Student: A target arginine reaches from a loop toward the binder's glutamates. What surrounds it?

The target, an alphaproteobacterial PAS domain-containing protein: MDFTALVELASGREAVPSDAMSANPPRSLPFNNALDLAEFQSVHEIVTGMSDDGVVVWDKFDIAPFAALMPSIATLDQFKTDAGEDDYIYRFVGQNLETIAKRSLRKTSLREVLHGKNRDAILQEYGATLTGRVPRASTGNVDISDLVWVRYLRFLYPVRTKTGVDRLLLFMLFAAP

The starting minibinder: MKLTEKQMKEKYGKDFDAFMNWFDDEFKELVKDGAVKESKYKDVRKTIVDEFQPYIPFKRAVE

Tutor: That is Arg106, beside a largely hydrophobic target surface including Ile63, Met70, Pro71 and Phe92. The binder's second and third helices lie across it. All structures and binding effects here are computed, not measured. Each mutant is compared with the template, the best design so far.

Student: Would p.Lys28Pro tighten or loosen the binder's grip?

Tutor: Neither, the prediction suggests. Neither side chain steadily touches the target from this spot in the second helix. Proline can disrupt helices, but seems tolerated here, despite some rearranged third-helix contacts.

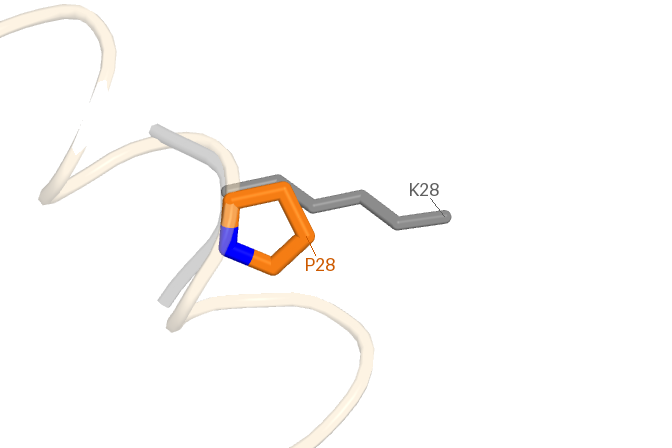
The p.Lys28Pro site, with no target residue near enough to draw; close-ups show old side chains gray, new ones orange and target residues blue. Here and below, any dashes link polar atoms that lie close in one sampled model; the description keeps to bonds found in a majority of the models.

Student: Does p.Glu26Ile/p.Glu29Ser/p.Asp33Pro enhance affinity?

Tutor: No, predicted affinity is greatly diminished, and no reliable complex emerges. These second-helix acids face target arginines: Glu26 forms a salt bridge with Arg106, Glu29 rests against it, and Asp33 pairs with Arg91. Removing all those charges probably hurts, though no single substitution can be blamed.

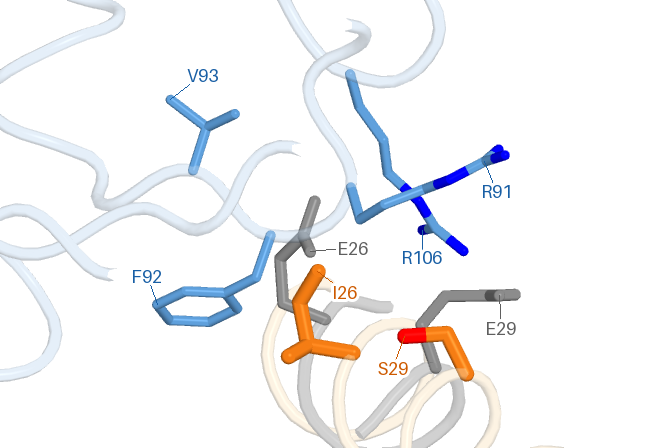
Substitutions p.Glu26Ile/p.Glu29Ser, with target Arg91, Phe92 and Arg106.

Student: In what direction, if any, would p.Met8Leu move binding?

Tutor: Upward, as modelled, so this becomes the template. Neither residue makes lasting target contact from the first helix, so contacts don't explain the gain.

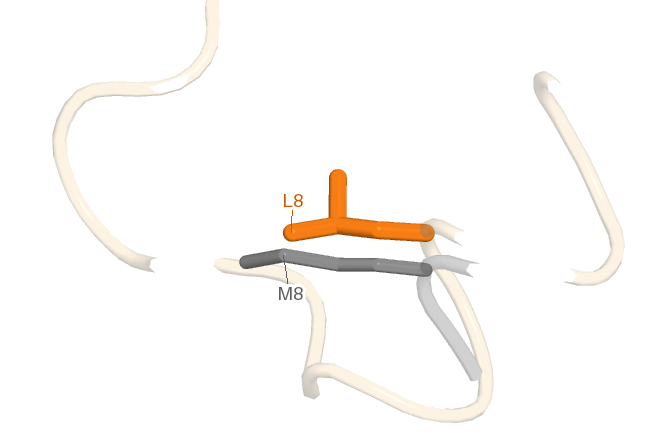
The p.Met8Leu site, with no target residue close enough to draw.

Student: Does p.Phe23Trp/p.Glu51Asp make it bind better?

Tutor: No, it is expected to bind far worse, with no dependable placement. Binder Phe23 meets target Met70, and Glu51 meets target Ala68. Tryptophan may crowd the first contact, while the shorter aspartate may weaken the third helix.

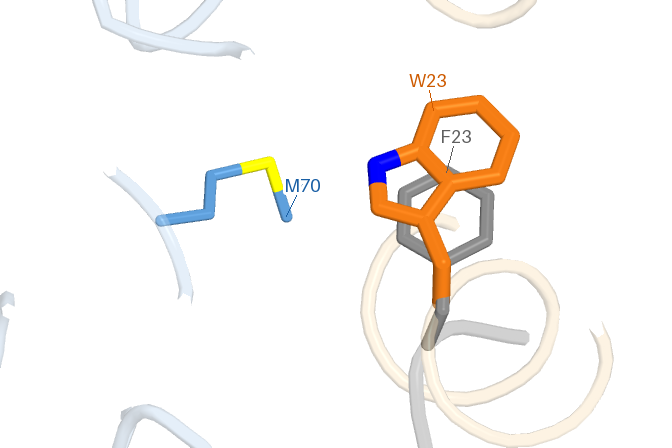
Substitution p.Phe23Trp, with target Met70.

Student: Would p.Ile48Glu/p.Val62Ile tighten the grip or loosen it?

Tutor: Loosen it sharply, by prediction, leaving the arrangement uncertain. In the third helix, Ile48 lies against target Met70 and Pro71, and Val62 touches target Asp2. Putting a charge on a hydrophobic patch seems likelier to hurt than slightly enlarging valine.

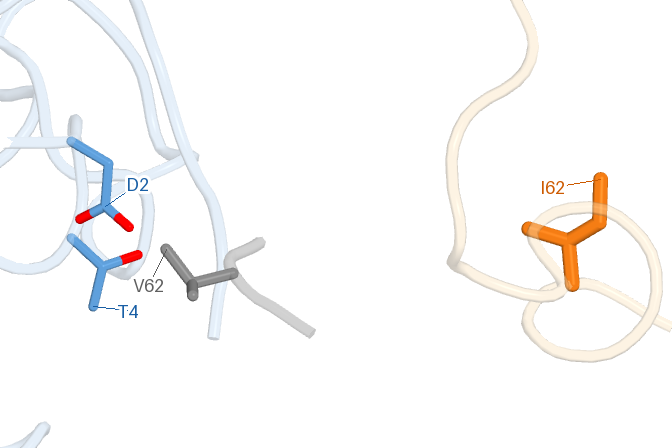
Substitution p.Val62Ile laid onto the earlier pose, with target Asp2 and Thr4.

Student: Is affinity enhanced in p.Phe23Asn/p.Leu30Phe?

Tutor: No, computed affinity falls steeply, and the binder finds no convincing position. Polar asparagine replaces the ring against target Met70, while a bulkier ring replaces the leucine against target Ile63 and Phe92. Either could spoil the fit.

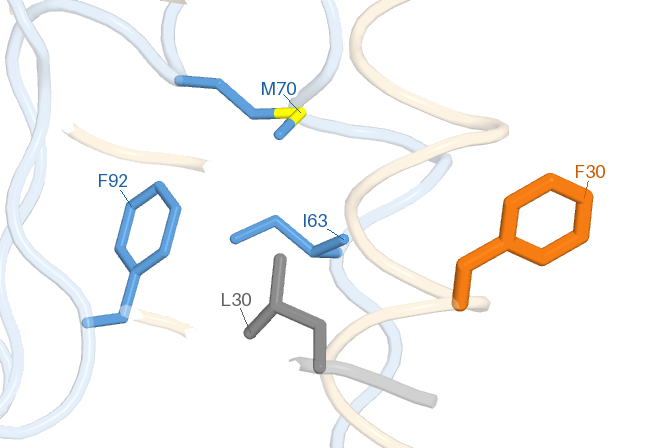
Substitution p.Leu30Phe laid onto the earlier pose, with target Ile63, Met70 and Phe92.

Student: Which way would p.Phe19Leu/p.Gly34Met/p.Ala35Pro move binding?

Tutor: Far downward in the prediction, with no trustworthy complex. Binder Phe19 covers target Pro71 and Gln95. In the binder's loop, Gly34 grazes target Phe61, while Ala35 touches Trp58 and Phe61 and hydrogen-bonds to Ile63, backbone to backbone. Proline lacks an amide hydrogen, and glycine permits unusual turns, so the loop may be disrupted.

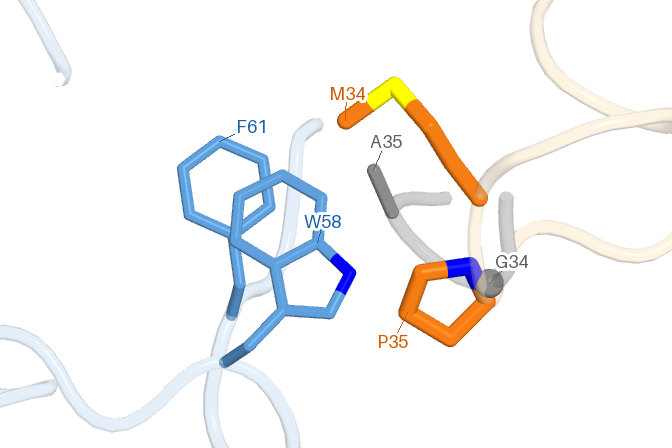
Substitutions p.Gly34Met/p.Ala35Pro, with target Trp58 and Phe61.

Student: Does p.Glu51Met/p.Lys59Met improve binding?

Tutor: Yes, predicted binding rises greatly, making this the template. Met51 keeps the contact with target Ala68. Lys59 gives up target Phe3, a salt bridge to Glu39 and a backbone hydrogen bond to Phe174; Met59 only brushes target Thr99. Meanwhile, binder Tyr55 gains target Gln95 and a hydrogen bond to Thr99, and Phe58 trades Val150 for Asn96. This reseating of the third helix may outweigh the losses.

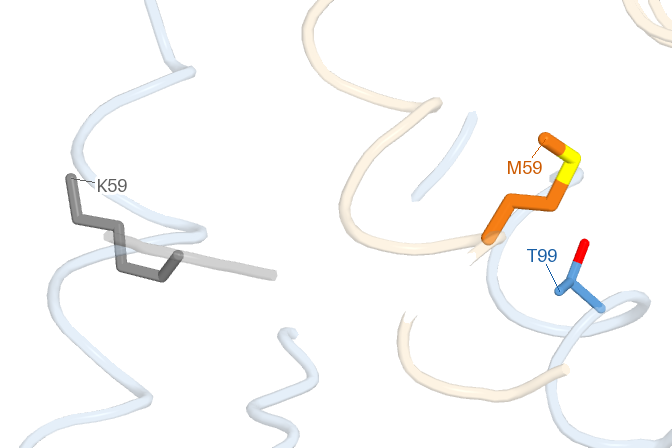
Substitution p.Lys59Met, with the old binder laid onto the new pose beside target Thr99.

Student: Would p.Glu29Lys/p.Val36Pro tighten or loosen the hold?

Tutor: Loosen it greatly, the prediction says, with no credible docking. In this template, Glu29 forms a salt bridge with target Arg106, which lysine could repel. Proline may also distort the loop where Val36 meets target Ile63.

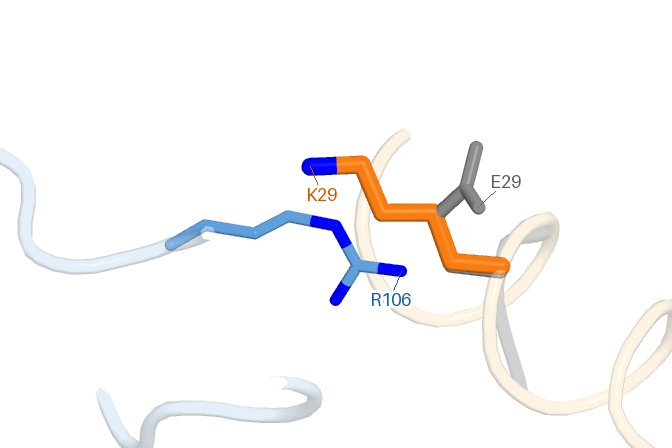
Substitution p.Glu29Lys laid onto the earlier pose, with target Arg106.

Student: Does p.Pro54Glu show enhanced affinity?

Tutor: No, predicted affinity is comparable. This third-helix position makes no persistent target contact with either residue.

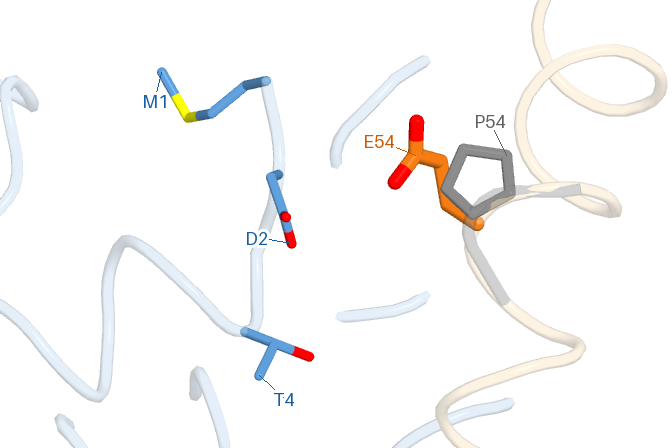
Substitution p.Pro54Glu, with target Met1, Asp2 and Thr4.

Student: Where would p.Trp22Ile/p.Glu29Trp take binding?

Tutor: Steeply downward, as computed. Binder Trp22 nestles among target Met70, Pro71, Phe92, Gly94 and Gln95, and hydrogen-bonds to the Val93 backbone. Isoleucine retains only Gln95. Trp29 touches target Arg91, Phe92 and Arg106, but the salt bridges from positions 26 and 29 disappear. The new ring apparently cannot repay these losses.

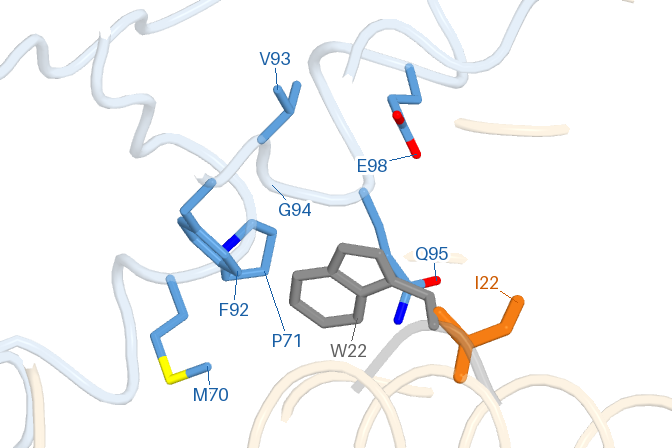
Substitution p.Trp22Ile, with target Met70, Pro71, Phe92, Val93 and Gln95.

Student: Does p.Glu29Gln/p.Ile48Val make it bind better?

Tutor: No, modelled binding stays about the same. Gln29 still touches target Arg106 without a salt bridge, and Val48 only skims target Ala67 and Met70. That suggests position 29 can do without its charge, and 48 tolerates a smaller hydrophobic residue.

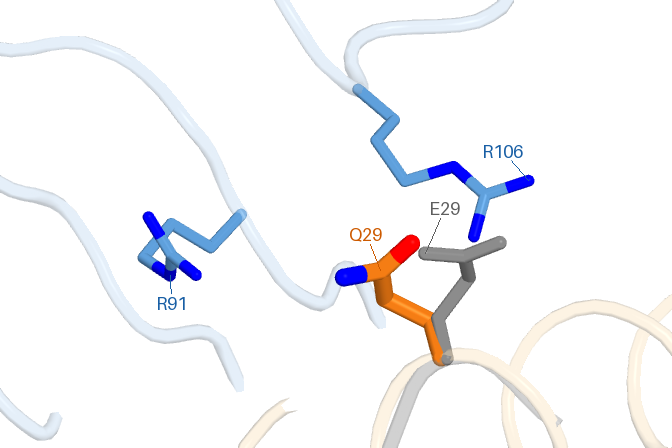
Substitution p.Glu29Gln, with target Arg91 and Arg106.

Student: Would p.Lys46Asp tighten or loosen the grip?

Tutor: Likely neither, by prediction. The charge reverses at a third-helix position that engages the target neither before nor after.

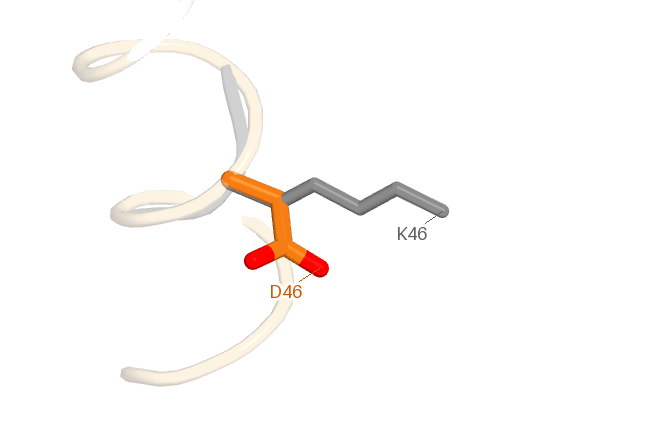
The p.Lys46Asp site, with no target residue within drawing range.

Student: Does p.Leu30Arg/p.Gly34Leu/p.Ala61Val enhance affinity?

Tutor: No, expected affinity is much diminished, and the binding mode is unresolved. Arginine brings charge to where Leu30 meets hydrophobic target Ile63 and Phe92. Leucine may strain the loop beside target Phe61. Ala61 has no steady target partner, though its substitution cannot be cleared.

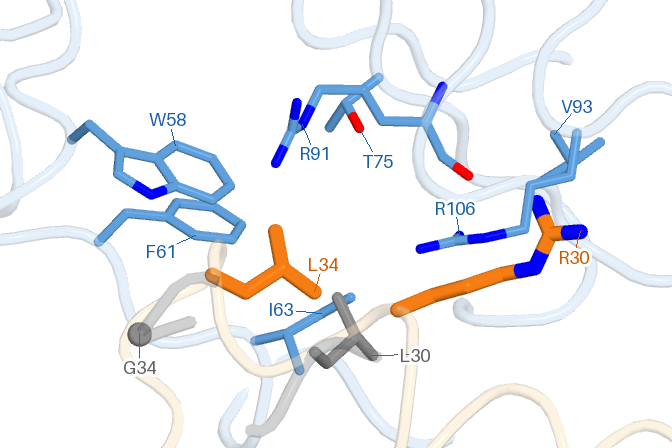
Substitutions p.Leu30Arg/p.Gly34Leu laid onto the earlier pose, with target Trp58, Phe61, Ile63 and Arg91.

Student: In what direction would p.Asp25Ser/p.Met51Glu/p.Pro54Val move binding?

Tutor: Upward, in the prediction, giving a new template. Positions 25 and 54 remain without stable target contacts, and the restored Glu51 touches target Ala68 as methionine did, so contacts don't explain it. The reversion hints that Met59 mattered more in the earlier gain, without isolating it.

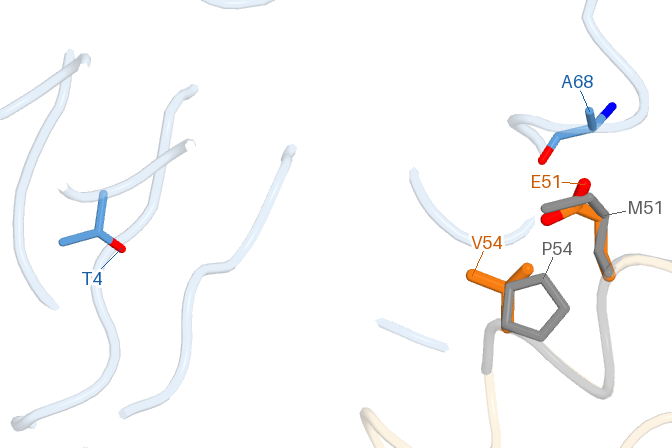
Substitutions p.Met51Glu/p.Pro54Val, with target Thr4 and Ala68.

Student: Does p.Glu26Asp/p.Glu29Lys/p.Ala35Tyr improve binding?

Tutor: No, it is predicted to bind far worse. Asp26 keeps the salt bridge to target Arg106, but Lys29 loses its own. Tyr35 adds contacts with target Thr75 and Phe92, yet the binder shifts, and its Trp22 loses target Met70, Pro71 and the Val93 hydrogen bond. The bulky tyrosine may lever it out of place.

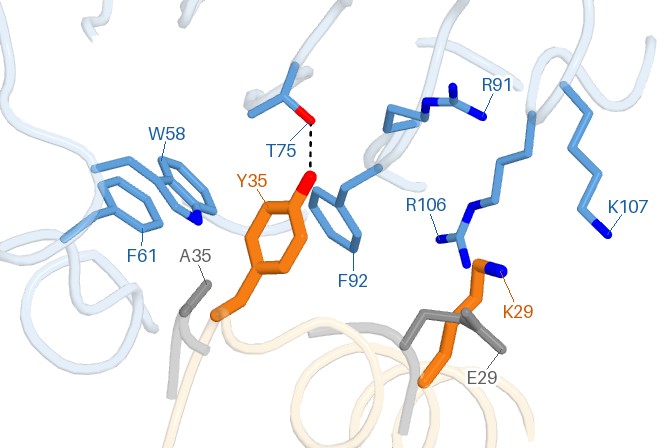
Substitutions p.Glu29Lys/p.Ala35Tyr, with target Trp58, Phe61, Thr75, Phe92 and Arg106.

Student: Which design comes out best?

Tutor: The one carrying p.Met8Leu/p.Asp25Ser/p.Pro54Val/p.Lys59Met, predicted to bind far better than the start, with a confidently modelled interface.

Its sequence: MKLTEKQLKEKYGKDFDAFMNWFDSEFKELVKDGAVKESKYKDVRKTIVDEFQVYIPFMRAVE

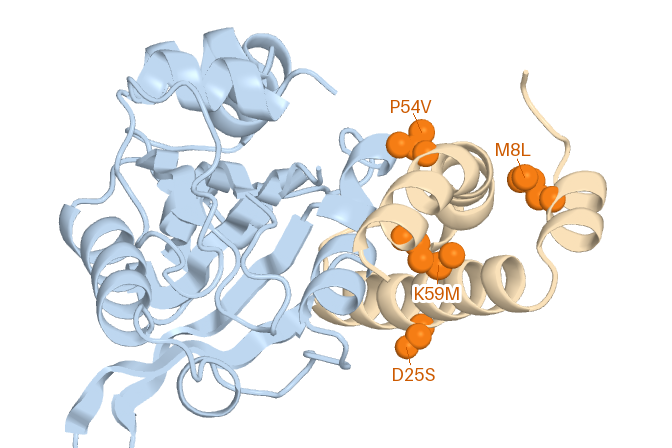
The final complex, target pale blue and binder pale orange, with side chains that differ from the start as orange spheres.

Student: So what does this target want from a binder?

Tutor: The predictions favor a hydrophobic center: binder Trp22 among target Met70, Pro71 and Phe92, with Phe19 alongside, Phe23 and isoleucine or valine at 48 against Met70, and Leu30 against Ile63. They favor acids at binder 26 and 33 facing target Arg106 and Arg91, and glutamate or glutamine at 29. The binder's loop suits Gly34, a small Ala35 and Val36. With methionine at 59, binder Tyr55 and Phe58 settle around target Gln95, Thr99 and Ile100.

Since the harmful substitutions came in groups, the warnings are inferences: avoid charge at binder 30 or 48, lysine at 29, shrinking Trp22, resizing Phe23, and bulk or proline in the loop.